The target was a protein from the bacterial family Micromonosporaceae containing a CBM2 domain, a type of carbohydrate-binding module. The binder was an antibody Fv, numbered here sequentially along each chain.

Target sequence: MGAWSVDTPDVRGTYRVVQSFRDGFIGEILIKNTAGSDRAWTVRLDFPAGVGELRNQWLEGQPQPVFTQVDGEFVWRSTVDVRPGSTVSLRFQFGRVNAAPVPSVCTVNDAPCAFP

Starting antibody: VH: QVQLVQSGAEVKKPGASVKVSCKASGYTFINYGISWVRQAPGQGIEWMGWIIPYDGETNYAQKVQGRVTMTTDRSTSTAYMDLRSLRSDDTAVYYCARLAFPYHGGKVGPLSLDVWGQGTTVTVSS VL: DVVMTQSPLSLPVTLGQPASISCRSSQSLLDIYGYNRLNWFQQRPGQSPRRLIYKGSNRISGVPDRFSGSGSGTDFTLKISRVEAEDVGFYYCMQSLQLPITFGGGTKVEIK

Predicted structure:
């Protein structure tokens, strides 16, 4: 009872860089619902100071989430639940990069993102 | 420009209720929460709770739990704080503040009170 | 609850001189990623609070650079390098790590 559910999050995020440019990159968090019912999600993302400014952000082919930047951190809150077994793709474009485009903070529903 | 404008001062007797409004402008209302705080004369700031306009989720401070109701009207971008069974020690300036943490389920994420209303003085006296 | 203790309660200063305000929390304000969830607010006479500093040391845009925040974990300091007449009022620290959100008791800055 208890401990097993904490080790296996119902909503899981996987971070990757989709495309690199000379002056920026497009990153992605794939958000998968492995639960048996619909799930809302919240993403928290931050990068080291050497990563450039956010230029764009969107949810691929889905109703857009609520997005805010809170004291330099990026937060998205879903507006439509993800159905069981389904995945949605959250994407963001940052400008010029002086450091590797690896998040210092990446969570979905407070669970750390996986990195392939 | 982001702005929160509150309703005017209220004078109430013990046992009455007060409902303070907070009209938001200059931003997408459902993207943020609204927190309420109060400041009694000559005293510090006390947090009362918050509401998430998108879904109506609330979180109330234990001291006012059972006496406070926070609501919103998304069509007018207005938040309300209703405090019941007023006592003399509820005399204070009440503030609304924008709360930048749109997490589901009342979880605390990155959190700020970045824009404040002008305050509403509520005086409770016999 | 996280208790926030400020000192001094009253701070008379001469114009142009530095001021220093201390804030101590009953537990560490570092979140799991190492960010200090500590804010400083200014409340001028007759006005609502205004945020000056976030994450312990980051100045809000438009706040004069004579204001600086320092410290980590449980001990934090707000400094005004050269006090101006417009700096009169109350200063509050606030922790935003956990509910309930709690504030320090305030420090009154006044010109002597």
């Amino acid at each position: 009872m208890g401990a097993w559910s904490v080790d296996t999050p119902d909503v899981r995020g996987t971070y990757r860089v989709v495309q690199s440019f000379r002056d920026g990159f497009i990153g992605e968090i794939l958000i998968k619902n492995t639960a048996g019912s619909d799930r809302a999600w919240t993403v928290r993302l931050d990068f080291p100071a050497g990563v450039g400014e956010l230029r764009n952000q969107w949810l691929e082919g889905q109703p857009q989430p609520v997005f805010t930047q809170v004291d330099g951190e990026f937060v998205w809150r879903s507006t439509v639940d993800v159905r069981p077994g389904s995945t949605v793709s959250l994407r963001f474009q940052f400008g010029r990069v002086n450091a590797a485009p690896v998040p210092s903070v990446c969570t979905v529903n407070d669970a750390p993102c996986a990195f392939p | 420009q982001v702005q929160l404008v509150q309703s005017g001062a209220e004078v109430k007797k013990p046992g009455a209720s007060v409902k303070v409004s907070c009209k938001a402008s200059g931003y997408t209302f459902i993207n943020y929460g609204i927190s309420w705080v109060r400041q009694a004369p000559g005293q510090g700031i006390e947090w009362m709770g918050w509401i998430i306009p998108y879904d109506g989720e609330t979180n109330y401070a234990q001291k006012v739990q059972g006496r406070v109701t926070m609501t919103t009207d998304r069509s007018t971008s207005t938040a309300y704080m209703d405090l019941r069974s007023l006592r003399s020690d509820d005399t204070a300036v009440y503030y609304c503040a924008r709360l930048a943490f749109p997490y589901h389920g009342g979880k605390v994420g990155p959190l700020s009170l970045d824009v404040w209303g002008q305050g509403t003085t509520v005086t409770v006296s016999s | 609850d996280v208790v926030m203790t400020q000192s001094p309660l009253s701070l008379p200063v001469t114009l142009g001189q530095p001021a220093s305000i201390s804030c101590r929390s009953s537990q560490s304000l570092l979140d799991i990623y190492g960010y200090n969830r500590l804010n400083w607010f200014q409340q001028r006479p007759g006005q609502s609070p205004r945020r000056l500093i976030y994450k312990g040391s980051n100045r809000i845009s438009g706040v004069p650079d004579r204001f600086s925040g320092s410290g980590s974990g449980t001990d934090f300091t707000l400094k005004i390098s050269r006090v101006e007449a417009e700096d009169v009022g109350f200063y509050y620290c606030m922790q935003s790590l956990q509910l309930p959100i709690t504030f320090g008791g305030g420090t009154k800055v006044e010109i002597k």

The site lay mostly on β-strands of the target. It included the stretch from Pro65 to Thr79, along with Thr42, Arg44, Asp46, Ser104, Val105, Thr107 and Asp110. Nothing was measured in a laboratory: all structures and outcomes were computed. Each mutant was made from, and compared with, the parent sequence, meaning the best design up to that point.

## Mutant 1: heavy-chain Leu111Ile and light-chain Asn39Arg

Heavy-chain Leu111, in CDR-H3, grazed the target's Val70 and Asp71, while light-chain Asn39, in CDR-L1, had no consistent target contact. Changing them to Ile and Arg gave a poorer predicted binder, and it was set aside. The complex could not be modelled with confidence. Ile branches closer to the backbone than Leu, and Arg adds length and charge, so either might have disturbed the loops.

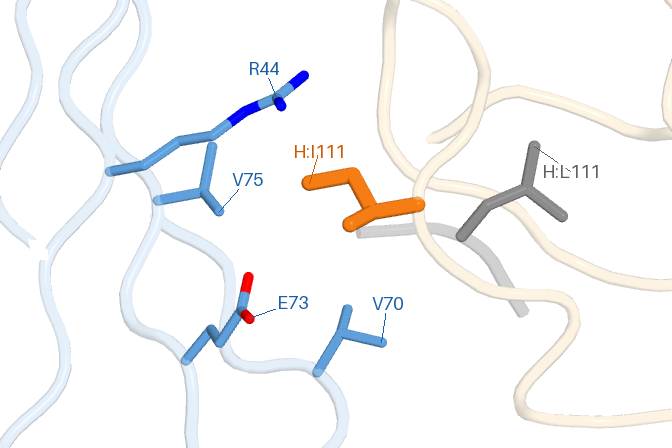
Heavy-chain Leu111Ile is shown near target Arg44, Val70, Glu73 and Val75, with the old side chain gray, the new one orange and the target's residues blue. Only one of the repeated predictions is pictured each time, with dashes for its possible hydrogen bonds; the description keeps to bonds found in a majority of the models.

## Mutant 2: light-chain Tyr54Met

Light-chain Tyr54, a framework residue, rested against the target's Asp71. Its replacement by Met was predicted to be strongly deleterious, with no reliable binding arrangement. A flexible Met chain probably could not stand in for the flat, rigid ring, and the parent sequence was kept.

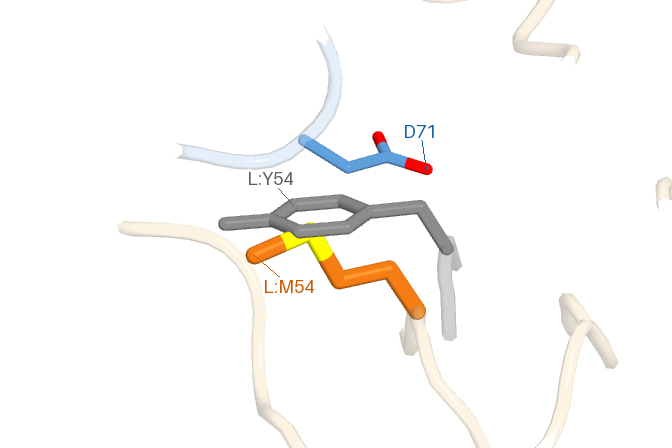
Light-chain Tyr54Met is shown with target Asp71.

## Mutant 3: light-chain Lys55His

In CDR-L2, Lys55 hydrogen-bonded to the backbone of target Asp71, lay against Glu73 and formed a salt bridge with it. The His mutant was a much poorer predicted binder and was dropped. Its placement on the target was uncertain. His is shorter than Lys and mostly uncharged at neutral pH, so it likely offered neither the reach nor the charge for this acidic patch.

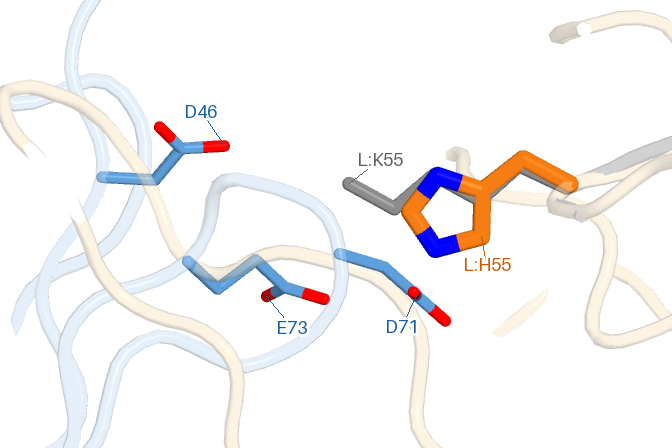
Light-chain Lys55His, overlaid on the parent's pose, is shown with target Asp46, Asp71 and Glu73.

## Mutant 4: heavy-chain Ile52Asn and light-chain Tyr35Asn

Both positions became Asn. Heavy-chain Ile52, in CDR-H2, had only brushed the target's Arg77. Light-chain Tyr35, in CDR-L1, had hydrogen-bonded to target Asp46 and leaned on Glu73 and Val105. The pair was predicted to be highly deleterious and was discarded, having given no dependable model of the complex. Asn may be too short to span the contacts of Tyr35, although the two changes could not be separated.

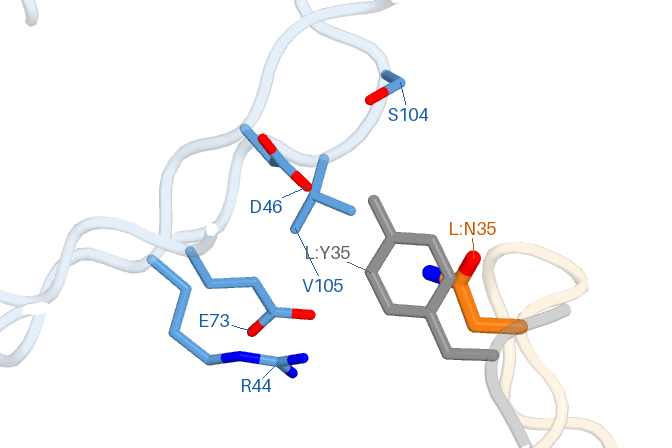
Light-chain Tyr35Asn is shown among target Arg44, Asp46, Glu73, Ser104 and Val105.

## Mutant 5: light-chain Tyr33Leu and Tyr54Thr

Light-chain Tyr33, in CDR-L1, covered the target's Val105 and Thr107, and Tyr54 met Asp71. With Leu and Thr in their places, the antibody was a far poorer predicted binder, so the parent sequence stayed. No trustworthy pose emerged. Since removing the Tyr54 ring had already been costly in mutant 2, this result said little about Leu33 itself.

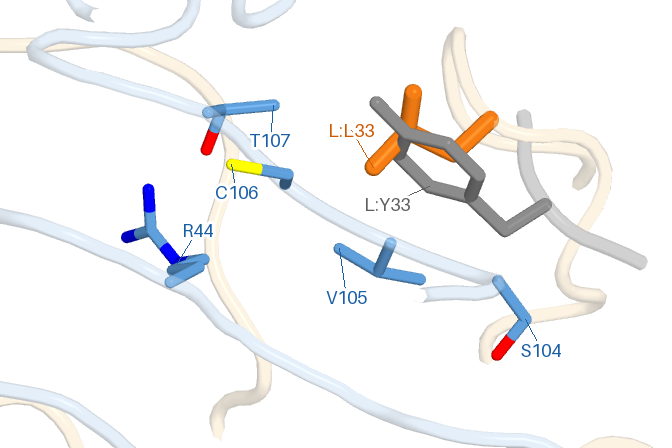
Light-chain Tyr33Leu is shown near target Arg44, Val105 and Thr107.

## Mutant 6: heavy-chain Phe101Val and Pro102Ala

These changes shrank two neighbours in CDR-H3. Phe101 had no stable target contact, and Pro102 made a backbone hydrogen bond to the target's Arg77. Together they were predicted to be beneficial, and both entered the parent sequence.

Val101 now lightly touched target Thr68, Val70 and Val75, while Ala102 sat against Arg44 and Val75. Farther away, heavy-chain Asn31 gained packing against target Phe67 and a hydrogen bond to its backbone. Heavy-chain Tyr103 loosened from target Thr42, and light-chain Asp31 lost its salt bridge with target Arg44. A slimmer, less constrained loop may have let the heavy chain settle better on the strands, but neither change could be credited alone.

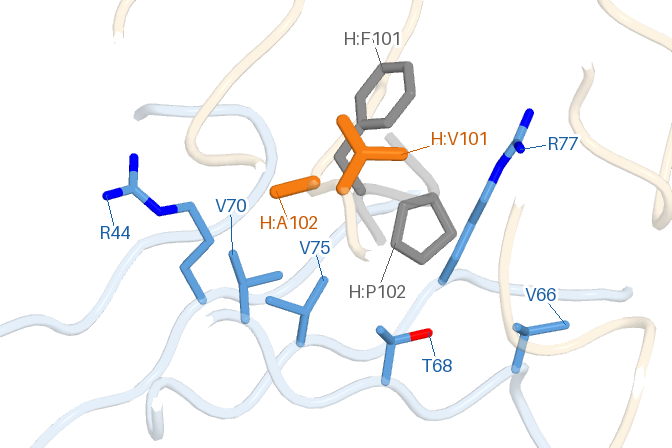
Heavy-chain Phe101Val and Pro102Ala are shown with target Arg44, Thr68, Val70, Val75 and Arg77.

## Mutant 7: heavy-chain Tyr103Arg and light-chain Tyr54Pro

Heavy-chain Tyr103, in CDR-H3, now only skimmed the target's Thr42 and Arg77, and light-chain Tyr54 still lay on Asp71. Introducing Arg and Pro was predicted to be severely deleterious, and neither was retained. The pose was again uncertain. Arg103 might have been repelled by target Arg77, but losing the Tyr54 ring could have been enough.

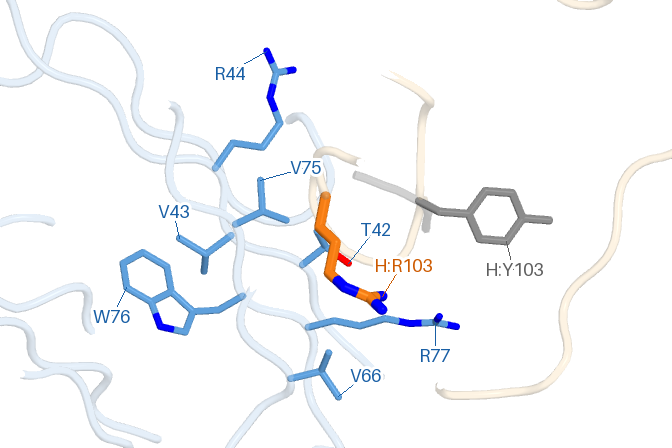
Heavy-chain Tyr103Arg, overlaid on the parent's pose, is shown near target Thr42, Arg44, Val75 and Arg77.

## Mutant 8: heavy-chain Ile30Leu and light-chain Tyr33Phe

Heavy-chain Ile30, in CDR-H1, made a glancing contact with the target's Val66, and light-chain Tyr33 pressed on Arg44, Val105 and Thr107. The changes to Leu and Phe were predicted to be neutral, leaving the parent sequence as it was. Both new residues kept the old contacts, and heavy-chain Tyr103 gained a backbone hydrogen bond to target Thr42. This suggested that position 33 worked through its ring, with little need for the hydroxyl.

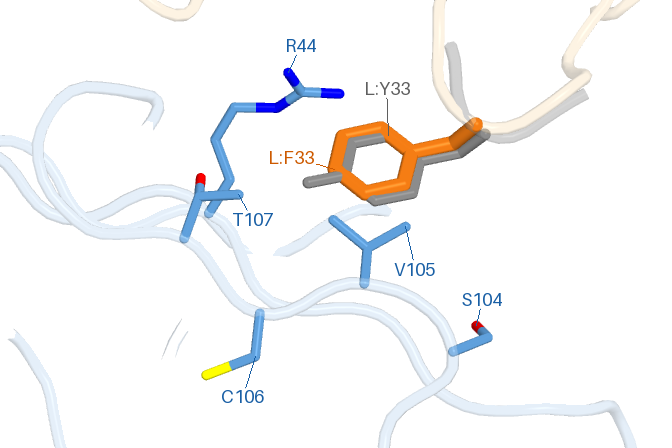
Light-chain Tyr33Phe is shown with target Arg44, Val105 and Thr107.

## Mutant 9: light-chain Leu30Val and Ser96Thr

Neither Leu30 in CDR-L1 nor Ser96 in CDR-L3 touched the target consistently. Changing them to Val and Thr produced a better predicted binder, which became the parent sequence.

The new residues had no regular target contact either. However, heavy-chain Tyr103 now packed against target Thr42, Val75 and Arg77, while heavy-chain Pro110 lost its packing on Arg44. The effect was presumably indirect, perhaps through the way the light chain supported CDR-H3, and each change's share was unknown.

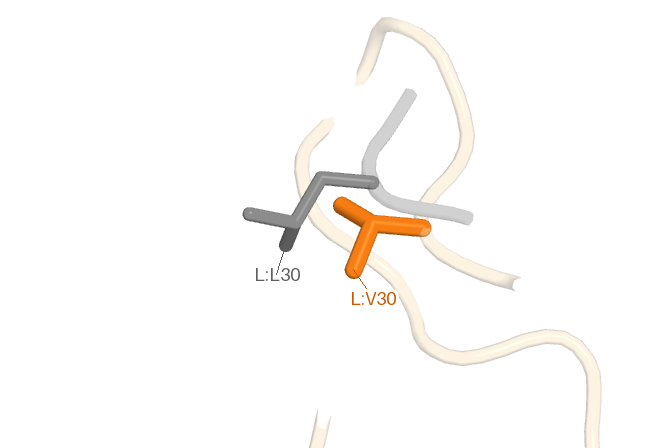
Light-chain Leu30Val is shown, with no target residue close enough to be drawn.

## Mutant 10: heavy-chain Ser112Ala

Ser112, in CDR-H3, just reached the target's Val70 and Asp71. Removing its hydroxyl by a change to Ala was predicted to be beneficial, and Ala112 was carried forward.

Ala made the same faint contacts. In the light chain, Tyr35 gained packing on target Asp46, and Lys55 lost a salt bridge it had been making to that residue. A nonpolar methyl may suit the neighbourhood of target Val70, though the contacts did not clearly explain the gain.

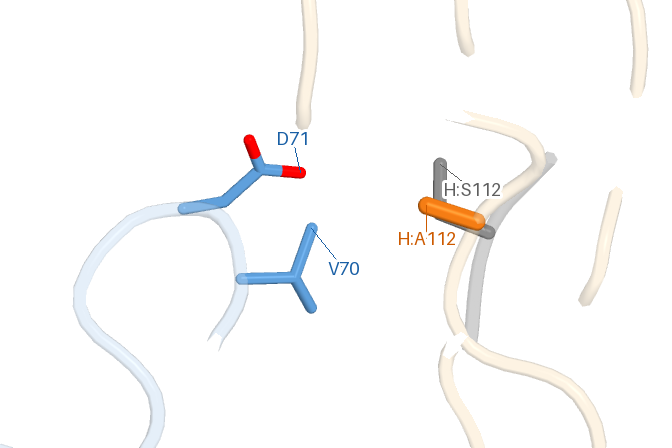
Heavy-chain Ser112Ala is shown beside target Val70 and Asp71.

## Mutant 11: heavy-chain Asn31Thr

Heavy-chain Asn31, in CDR-H1, packed against target Phe67 and hydrogen-bonded to its backbone, while its own backbone bonded to Thr68. Thr here made a much poorer predicted binder and was not adopted.

Thr31 only brushed target Val66, Phe67 and Thr68, and both hydrogen bonds were gone. Heavy-chain Tyr103 also lost its packing on target Val75. Heavy-chain Ala102 regained target Arg44 and light-chain Lys55 regained Asp46, without making up the loss. Although polar, Thr probably could not reach the strand's backbone as the Asn amide did.

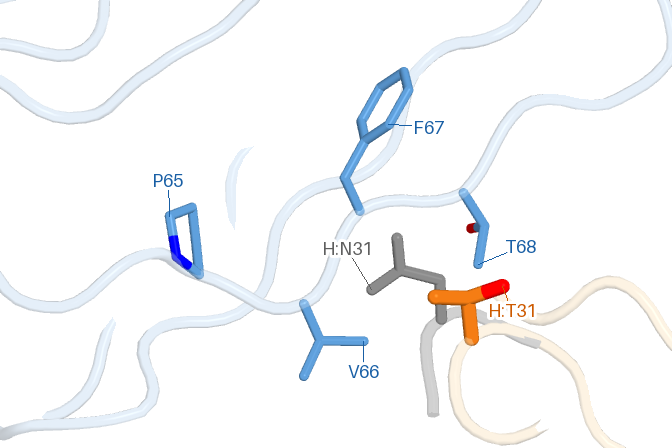
Heavy-chain Asn31Thr is shown along target Pro65, Val66, Phe67 and Thr68.

## Mutant 12: heavy-chain Asn31Leu

The same Asn, with its bonds to target Phe67 and Thr68, was changed to the similarly shaped Leu. This was predicted to be strongly deleterious, and Asn stayed. No convincing complex was obtained. The Leu side chain cannot hydrogen-bond, which suggested that shape alone was insufficient here.

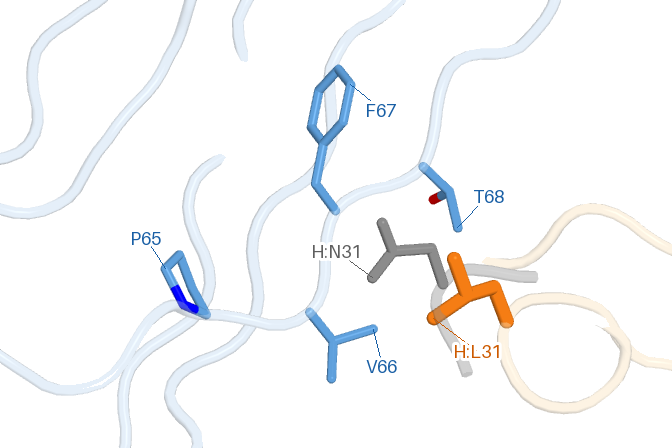
Heavy-chain Asn31Leu is shown along target Pro65, Val66, Phe67 and Thr68.

## Mutant 13: heavy-chain Asn31Val

Here the small, branched Val took the place of Asn31 against target Phe67 and Thr68. The result was a far poorer predicted binder, and the parent sequence was retained.

Val31 packed on target Val66 and Thr68 but formed neither hydrogen bond. The shifts seen elsewhere in mutant 11 recurred. In addition, heavy-chain Asp114 lost its packing on target Val70, as did light-chain Tyr35 on Asp46. All three replacements pointed to the amide as a likely anchor that nonpolar contact could not replace.

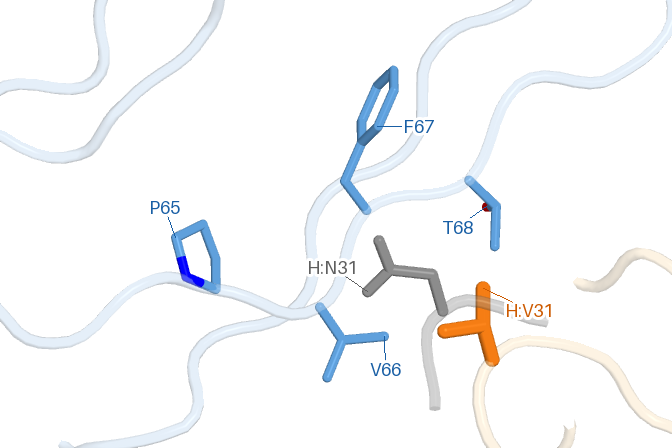
Heavy-chain Asn31Val is shown along target Pro65, Val66, Phe67 and Thr68.

## Mutant 14: heavy-chain Asp55Pro

Asp55, in CDR-H2, formed a salt bridge with the target's Arg77. Pro at this position was predicted to be neutral and was not taken up. It kept only a faint contact with Arg77, so the salt bridge appeared dispensable. Such ion pairs often contribute little when water can solvate both partners nearly as well.

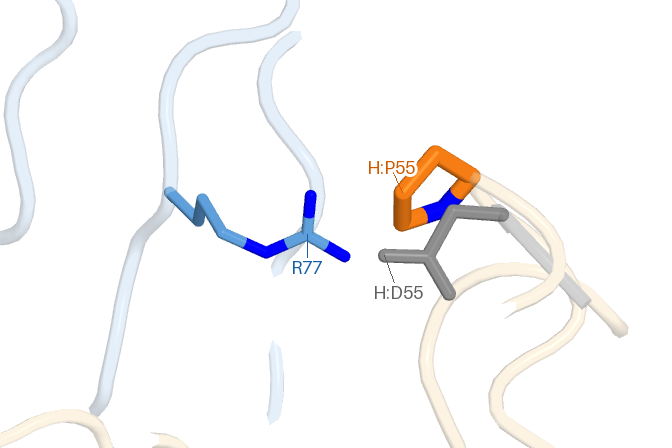
Heavy-chain Asp55Pro is shown with target Arg77.

## Mutant 15: light-chain Tyr54Pro and Ile60Val

Light-chain Tyr54 lay against the target's Asp71, which Ile60 in CDR-L2 also touched lightly. The changes to Pro and Val were predicted to be highly deleterious and were left out. As with every mutant lacking Tyr54, the antibody could not be placed confidently. Loss of the ring was the likeliest cause, although Pro could also have distorted the backbone and Val60 was never tested alone.

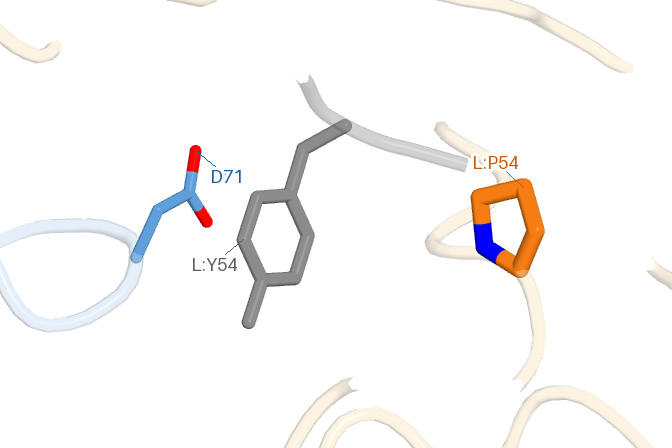
Light-chain Tyr54Pro, overlaid on the parent's pose, is shown with target Asp71.

## The resulting design

The best design overall was mutant 10, a far better predicted binder than the starting antibody, with a confidently modelled interface. It carried heavy-chain Phe101Val, Pro102Ala and Ser112Ala, and light-chain Leu30Val and Ser96Thr.

Final sequence: VH: QVQLVQSGAEVKKPGASVKVSCKASGYTFINYGISWVRQAPGQGIEWMGWIIPYDGETNYAQKVQGRVTMTTDRSTSTAYMDLRSLRSDDTAVYYCARLAVAYHGGKVGPLALDVWGQGTTVTVSS VL: DVVMTQSPLSLPVTLGQPASISCRSSQSLVDIYGYNRLNWFQQRPGQSPRRLIYKGSNRISGVPDRFSGSGSGTDFTLKISRVEAEDVGFYYCMQTLQLPITFGGGTKVEIK

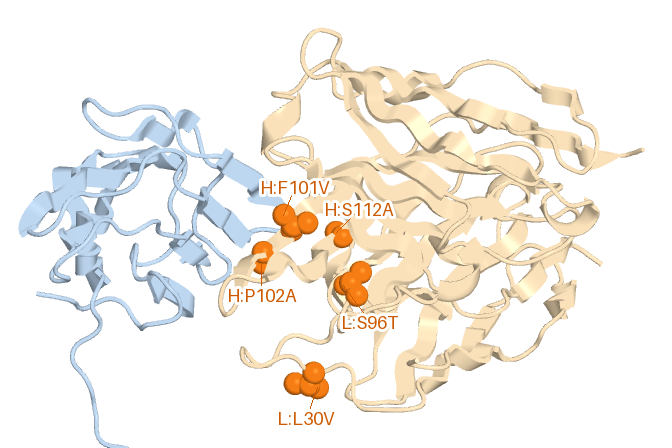
The whole final complex is shown with the target pale blue, the binder pale orange and the side chains that differ from the start as orange spheres.

## What the target wanted from a binder

The predictions favored an Asn amide at heavy-chain 31, bonded to the backbone of target Phe67. At the target's acidic Asp71 and Glu73, they favored the Tyr ring at light-chain 54 and a long, positive Lys at 55. Light-chain Arg37 and Arg51 added salt bridges there but were never varied.

Other aromatic residues covered the strands: light-chain Tyr35 at target Asp46, heavy-chain Tyr103 at target Thr42, Val75 and Arg77, and light-chain Tyr or Phe33 at target Val105. The evidence for needing these rings was weaker, because they were removed only alongside other changes. Heavy-chain 55 did not seem to need its charge.

The predicted gains came from small nonpolar residues at heavy-chain 101 and 102 together, Ala at heavy-chain 112, and the indirect light-chain pair Val30 and Thr96. The predictions argued against Thr, Leu or Val at heavy-chain 31, His at light-chain 55, and giving up the ring at light-chain 54.